# A minibinder interface with peptidoglycan-N-acetylglucosamine deacetylase

The target was a bacterial peptidoglycan-N-acetylglucosamine deacetylase.

Target sequence: MKLYTAKTPKFVTWLFPALIWEFSVEKKQLFLTFDDGPIPEVTPWVLEQLSQYNAKATFFCIGDNIQKHPKIFEQLVNEGHTIGNHTQQHVNGWKVSKVQYISNTIQAEETIQKHLKKSTEVNPKLFRPPYGKLTPQLCKRLQKLDYKIIMWDVLSGDFDTDLSPEKCLSNVLENTETGSIVVFHDSLKAFEKLKYTLPKVLQHFHEQGYTFERITI

Starting binder: SEDDDKADDLIELIYMMRQLIKIARKYIANGATPQEKRDMLAYAQAFLNEAQESKAATDNAPTPPTAHLIEKAQEALDVAEELYDLAEELLAQ

Predicted complex (target, then binder):
């Protein structure tokens, strides 16, 4: 996975101003995000780490994983995290037709809403494209469905099998600023790096006076 | 049609790459940090890979593609190669 950057370059955010890359906030607030869950063992472990710091986060869930693991999804909701849409089957927006992509996104939304129905808290309508791959036309179609499209400021690289756990940690520690949206993956592939990195990230920024906030816009 | 949808996607890809070309030329003229240079090359490579995949898919399509799609797939490849060459020039500074 050598075709990614740990910090999102300014020229990218200039090209796609309709997408959300970070938040402009005055307080020391970070927005930790987790893609690809819910997954047994991994997602509950992440929730335990977050609870130790009274941290809230945003989880971009794959609809199929919600259907397979509804009790873990309920745990995410009950512990007060934001839920975002990550398509039903983790589809690549550069590899499928626009009709297929939107249908897959709608399927995931129906799955999310079916399992959210008892929540009294407002859950914003958030979307993150799998692989970070979106076209301008798909972006417009998703916005017509009232999605806020959440990209990122910092990508940890926890999914990258060629990346050391120490480099994964430094990607986050060296690039994260107030208002940053930070990407991790609550997936089997990322779990070993996540076990090393996430506790250290939480401790480091907590000691620096940061709070960890869910996305609510 | 499916070919029209694919051509529209390529037109948007070409537009994005042309904007990056403008930025790369500004970096060459005015200077850029080492990180900006590396990031530009990473993005240029990603766009080149996508353009090459699109061109290959068009060339190997089981049903003959429209002339419009053929034209846009080739244009995307040409623009991606130009962007990549600029990104390499920038990094070499």

Every structure and binding outcome below was computed, and none was measured.

## Contacts around the target's Leu3, Trp94 and Pro136

Step 1 made two substitutions in the binder's second helix, glutamine 45 to arginine and glutamate 50 to aspartate. For this variant, predicted affinity fell relative to the parent sequence, meaning the best design so far, here the starting binder. Gln45 had rested against the target's Leu3 and Glu50 against its Trp94, but the variant could not be placed reliably, so its contacts were unknown. Aspartate keeps the charge of glutamate with less reach, while arginine adds length and a positive charge. Either change could have disturbed the fit, and neither was kept.

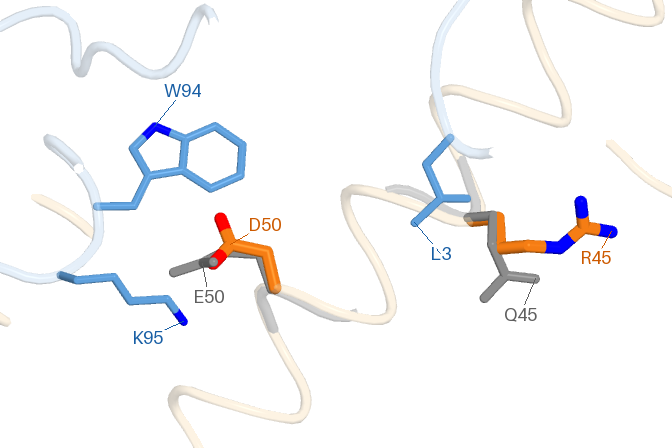
Glutamate 50 to aspartate and glutamine 45 to arginine are overlaid on the parent's pose, with old side chains gray, new ones orange, and the target's Leu3, Trp94 and Lys95 blue. The close-ups each come from a single predicted structure, whose polar contacts are dashed; some don't hold up in repeat predictions, and the text doesn't count them.

Step 2 changed aspartate 8 to tryptophan in the binder's first helix. In the model, this appeared to leave the design no better or worse at binding. The aspartate had only grazed the target's Gln137, and the much larger tryptophan did the same. A ring with so little to lie against probably buries little surface. The parent sequence was retained.

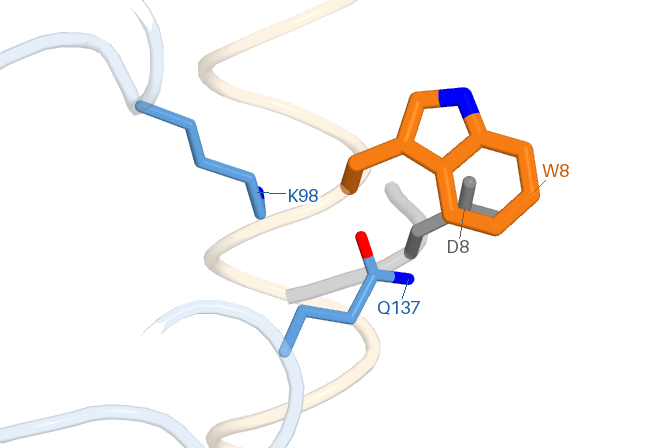
Aspartate 8 to tryptophan is shown with the target's Lys98 and Gln137.

Step 3 combined glutamate 12 to phenylalanine in the first helix with tyrosine 43 to tryptophan in the second. Adding these to the binder was expected to weaken binding. Glu12 had touched the target's Pro136, and Phe12 also reached Phe16, Trp94 and Thr135. Tyr43 had nestled among the target's Thr5, Pro9, Phe11 and Val12, whereas Trp43 hydrogen-bonded to Thr5, kept Pro9 and Val12, and lost Phe11. The binder also shifted, suggesting that the larger rings did not both fit the original arrangement. The pair was dropped.

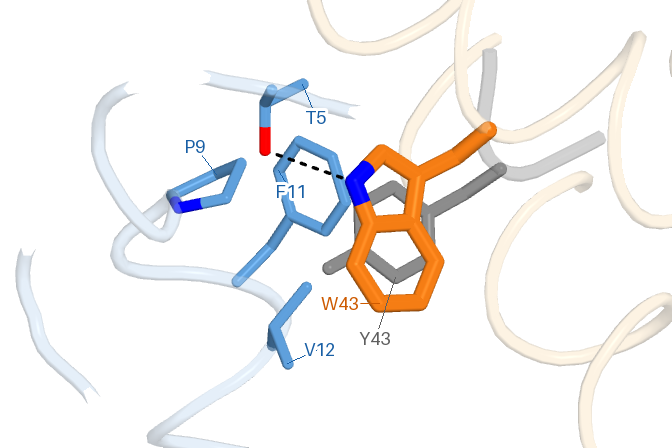
Tyrosine 43 to tryptophan is shown with the target's Thr5, Pro9, Phe11 and Val12.

Step 4 changed alanine 42 to valine in the binder's second helix. Predicted affinity for the target rose sharply. Alanine had scarcely reached the target's Leu3 and Thr5, while valine packed against Leu3, Tyr4 and Thr5. Its branched, nonpolar side chain probably filled space that a lone methyl group had left open. Elsewhere, the binder's Leu41 and Gln45 gained contact with the target's Met1, and its Glu50 formed a salt bridge to the target's Lys133. This variant became the parent sequence.

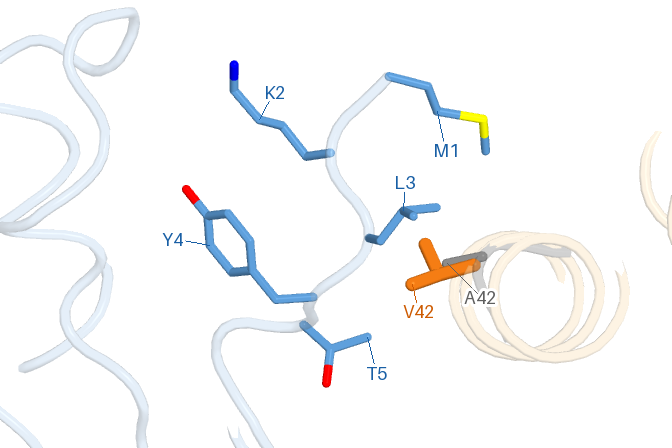
Alanine 42 to valine is shown with the target's Met1 through Thr5.

## The first helix and the target's Phe11 and Leu15

Step 5 changed glutamate 12 to isoleucine and leucine 20 to valine, both in the first helix. In the model, the pair left the binder worse at binding the target. Ile12 still met the target's Pro136 but could not make the salt bridge that Glu12 had formed with its Lys140. The shorter Val20 only brushed the target's Phe11 and Leu15, where leucine had sat snugly. The binder's Asp39 also lost the target's Phe11, and its Leu41 and Gln45 lost Met1. Lost charge pairing, looser packing or both could have been responsible, and the variant was set aside.

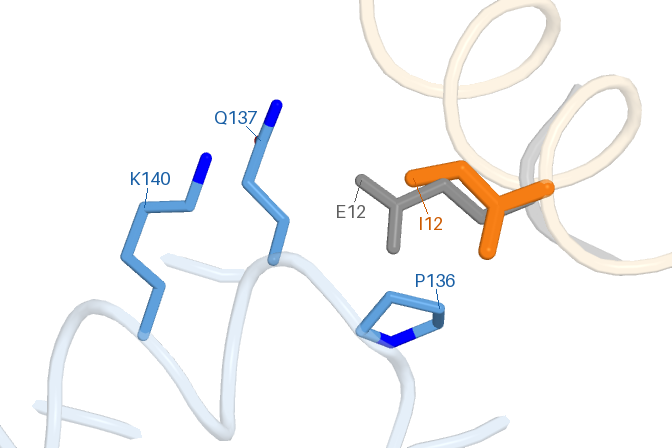
Glutamate 12 to isoleucine is shown with the target's Pro136, Gln137 and Lys140.

Step 6 changed aspartate 5 to tyrosine and glutamine 19 to valine in the same helix. Together they were predicted to make little difference to binding. Position 5 traded a salt bridge with the target's Arg141 for packing against its Lys98. Gln19 had touched the target's Leu15, and Val19 touched Trp14 as well. The new packing may have offset the lost charge pair, or both changes may have mattered little. Neither was carried forward.

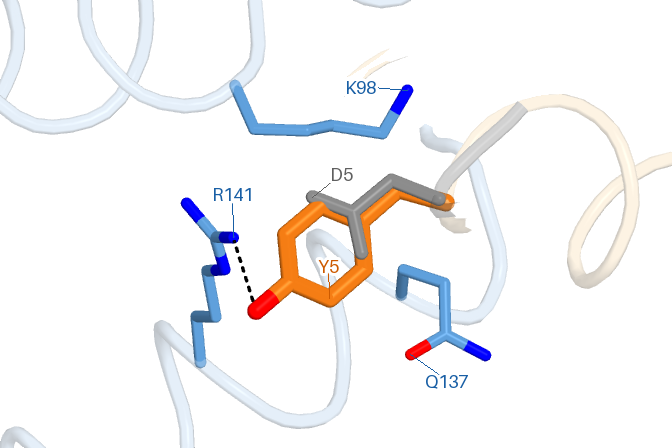
Aspartate 5 to tyrosine is shown with the target's Lys98, Gln137 and Arg141.

Step 7 paired tyrosine 27 to tryptophan in the first helix with alanine 46 to isoleucine in the second. For this variant, computed affinity rose relative to the parent sequence. Trp27 turned a glancing contact with the target's Phe11 into close packing, and Ile46 did likewise at the target's Leu3. The binder's Gln19 and Ile23 also picked up the target's Trp14. Both larger side chains seemed to close gaps against nonpolar surface, although their shares of the gain could not be separated. Both entered the parent sequence alongside Val42.

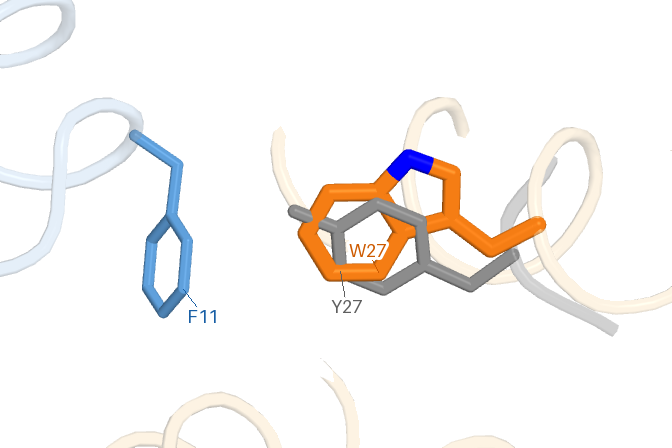
Tyrosine 27 to tryptophan is shown with the target's Phe11.

Step 8 changed leucine 20 to glutamate in the first helix and leucine 41 to aspartate in the second. The modelled binder appeared far worse at binding. Leu20 had lain against the target's Phe11 and Leu15, and Leu41 against its Met1. No dependable bound arrangement emerged for the variant. Burying a carboxylate against nonpolar groups strips away its water without supplying a partner, which was a plausible penalty at either site. Both leucines stayed.

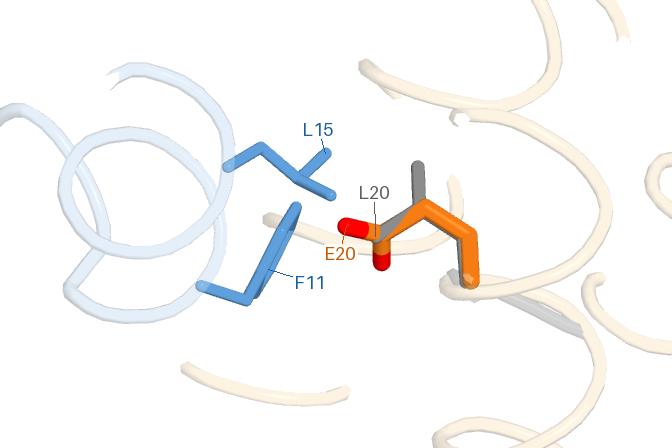
Leucine 20 to glutamate is overlaid on the parent's pose, beside the target's Phe11 and Leu15.

## The target's N-terminal stretch and the surface near Lys98

Step 9 changed leucine 13 to phenylalanine in the first helix and valine 42 to isoleucine in the second. Adding them was expected to leave binding about the same. Leu13 had skimmed the target's Trp94, whereas Phe13 leaned on its Pro136, and the binder's Asp5 gained contact with the target's Lys98. Ile42 met the same target residues as valine, namely Met1, Leu3, Tyr4 and Thr5, suggesting that valine already filled that site adequately. The parent sequence was unchanged.

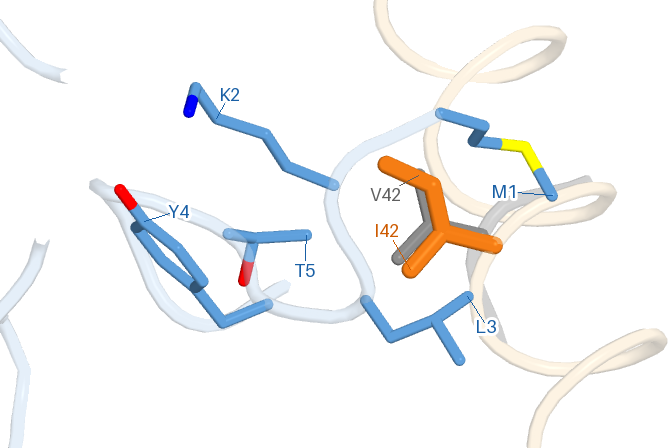
Valine 42 to isoleucine is shown with the target's Met1 through Thr5.

Step 10 changed aspartate 39 to glutamate and glutamine 45 to arginine, both in the second helix. Predicted affinity stayed level. Position 39 remained against the target's Thr5, Pro9 and Phe11, and position 45 against its Met1 and Leu3. The tolerance of Arg45 here pointed toward Asp50 as the liability in step 1, though the parent and the accompanying substitution both differed. Neither substitution was adopted.

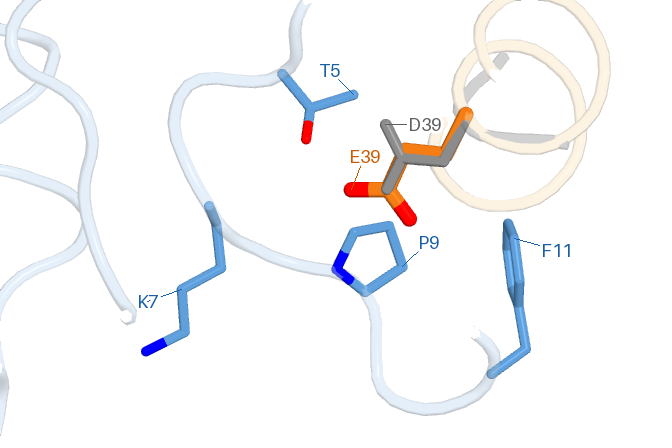
Aspartate 39 to glutamate is shown with the target's Thr5, Lys7, Pro9 and Phe11.

Step 11 changed aspartate 9 to serine in the first helix. In the model, the binder came out no better or worse at binding. Asp9 had made a salt bridge to the target's Lys98, hydrogen-bonded to Thr135 and the backbone of Gln137, and packed along Thr135 through Gln137. Ser9 merely grazed the target's Val96 and Lys98. However, the binder's Glu12 took over the bonds to Lys98 and Thr135, releasing the target's Gln137 and Lys140, while its Asp5 left the target's Arg141 for Ser97. This handover probably cushioned the loss. Serine was not kept.

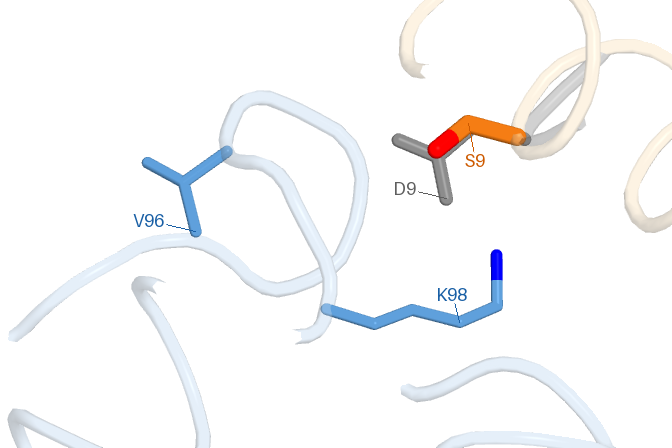
Aspartate 9 to serine is shown with the target's Val96 and Lys98, the parent binder overlaid on the new pose.

Step 12 changed isoleucine 46 to glutamate in the second helix. This was predicted to make binding weaker. Isoleucine had pressed against the target's Leu3, while glutamate made only faint contact with Leu3 and Lys133 and formed no salt bridge. The binder's Met16, Met40 and Val42 also lost the target's Leu15, Phe11 and Met1, respectively. As a lone substitution, it suggested that nonpolar packing at position 46 helped seat the wider interface. Ile46 was retained.

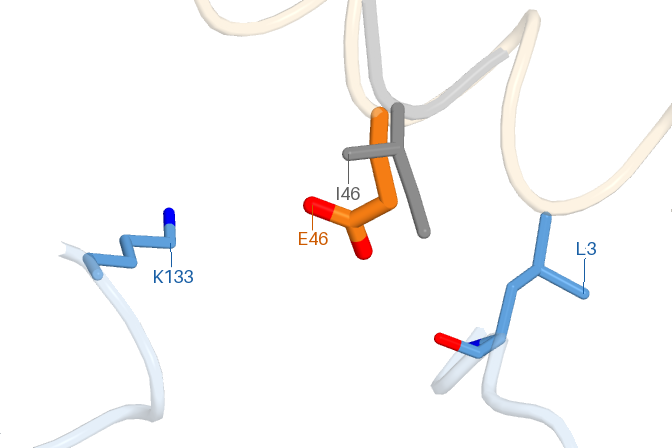
Isoleucine 46 to glutamate is shown with the target's Leu3 and Lys133.

Step 13 changed aspartate 39 to glutamine and isoleucine 46 to tyrosine in the same helix. For this variant, predicted affinity fell steeply. Gln39 kept the contacts with the target's Thr5, Pro9 and Phe11. Tyr46 lost the target's Leu3 and hardly reached its Trp94, Gly132 and Lys133, and the binder's Gln19 lost the target's Trp14. The long, flat ring may have fitted poorly where isoleucine had sat, but removing the charge at position 39 could also have contributed. The parent sequence stood.

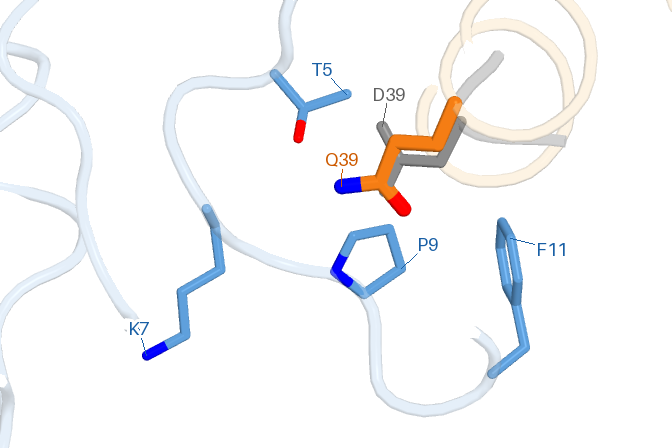
Aspartate 39 to glutamine is shown with the target's Thr5, Lys7, Pro9 and Phe11.

Step 14 changed aspartate 9 to isoleucine in the first helix. In the model, this left the binder better at binding the target. Ile9 gave up the aspartate's polar network and settled against the target's Trp94. As with serine, the binder's Glu12 moved its bonds from the target's Gln137 and Lys140 to Lys98 and Thr135, and its Asp5 moved from Arg141 to Ser97. Because that rearrangement had brought no net gain in step 11, nonpolar packing against Trp94 was the likeliest source of the improvement. Ile9 joined the parent sequence.

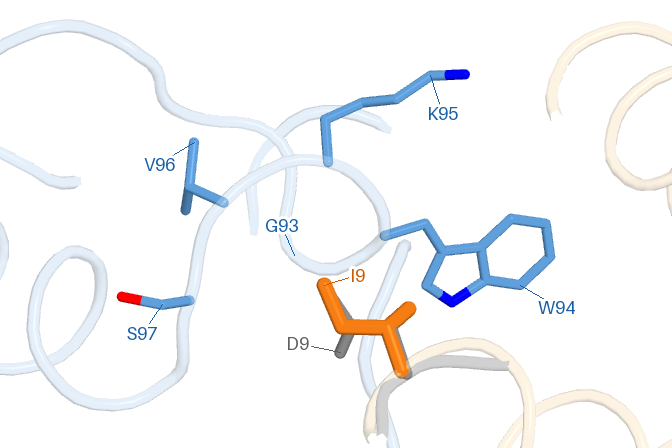
Aspartate 9 to isoleucine is shown with the target's Gly93 through Ser97, the parent binder overlaid on the new pose.

Step 15 changed aspartate 39 to methionine and methionine 40 to leucine in the second helix. Adding them was expected to make binding much weaker. The binder adopted a different pose, in which Met39 kept the target's Pro9 but lost Thr5 and Phe11. Leu40 scarcely met Phe11, against which methionine had packed. Both variants that removed the acid at position 39 fared far worse, hinting that its charge mattered, but each carried a second substitution and no salt bridge was seen to explain it. The variant was discarded.

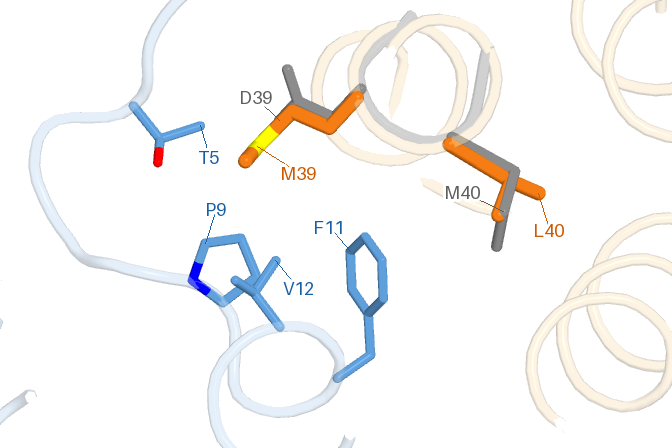
Aspartate 39 to methionine and methionine 40 to leucine are shown with the target's Thr5, Pro9, Phe11 and Val12, the parent binder overlaid on the new pose.

## The whole interface

The best design carried Ile9, Trp27, Val42 and Ile46. It was predicted to bind far better than the starting binder, and its interface was modelled with confidence.

Final binder: SEDDDKADILIELIYMMRQLIKIARKWIANGATPQEKRDMLVYAQIFLNEAQESKAATDNAPTPPTAHLIEKAQEALDVAEELYDLAEELLAQ

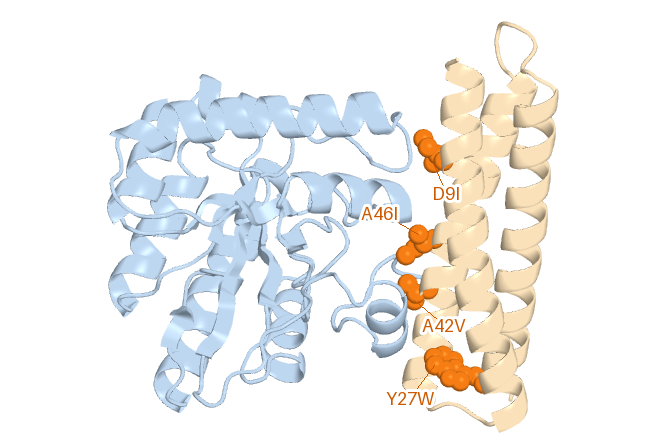
The final complex is shown with the target pale blue, the binder pale orange, and side chains that differ from the start as orange spheres.

The predictions favored well-fitted nonpolar side chains on both binder helices. The clearest preferences were for valine at 42, where isoleucine also served, and isoleucine at 46, both against the target's N-terminal stretch, along with isoleucine at 9 against its Trp94. The binder's Leu20, Ile23, Trp27, Met40 and Tyr43 surrounded the target's Phe11, while its Leu41 covered Met1. Acidic residues had a place where they found partners, with the binder's Glu12 pairing with the target's Lys98, and its Glu50 and Glu53 with Lys95.

The predictions disfavored alanine at binder position 42 and glutamate at 46. Less certainly, because the substitutions came in pairs, they argued against acids at 20 and 41, shorter side chains at 20 and 50, larger rings at 43 and 46, leucine at 40, and removing the acid at 12 or 39. Extra bulk was favored where it closed a gap against nonpolar target surface, but size or added contacts alone did not ensure tighter predicted binding.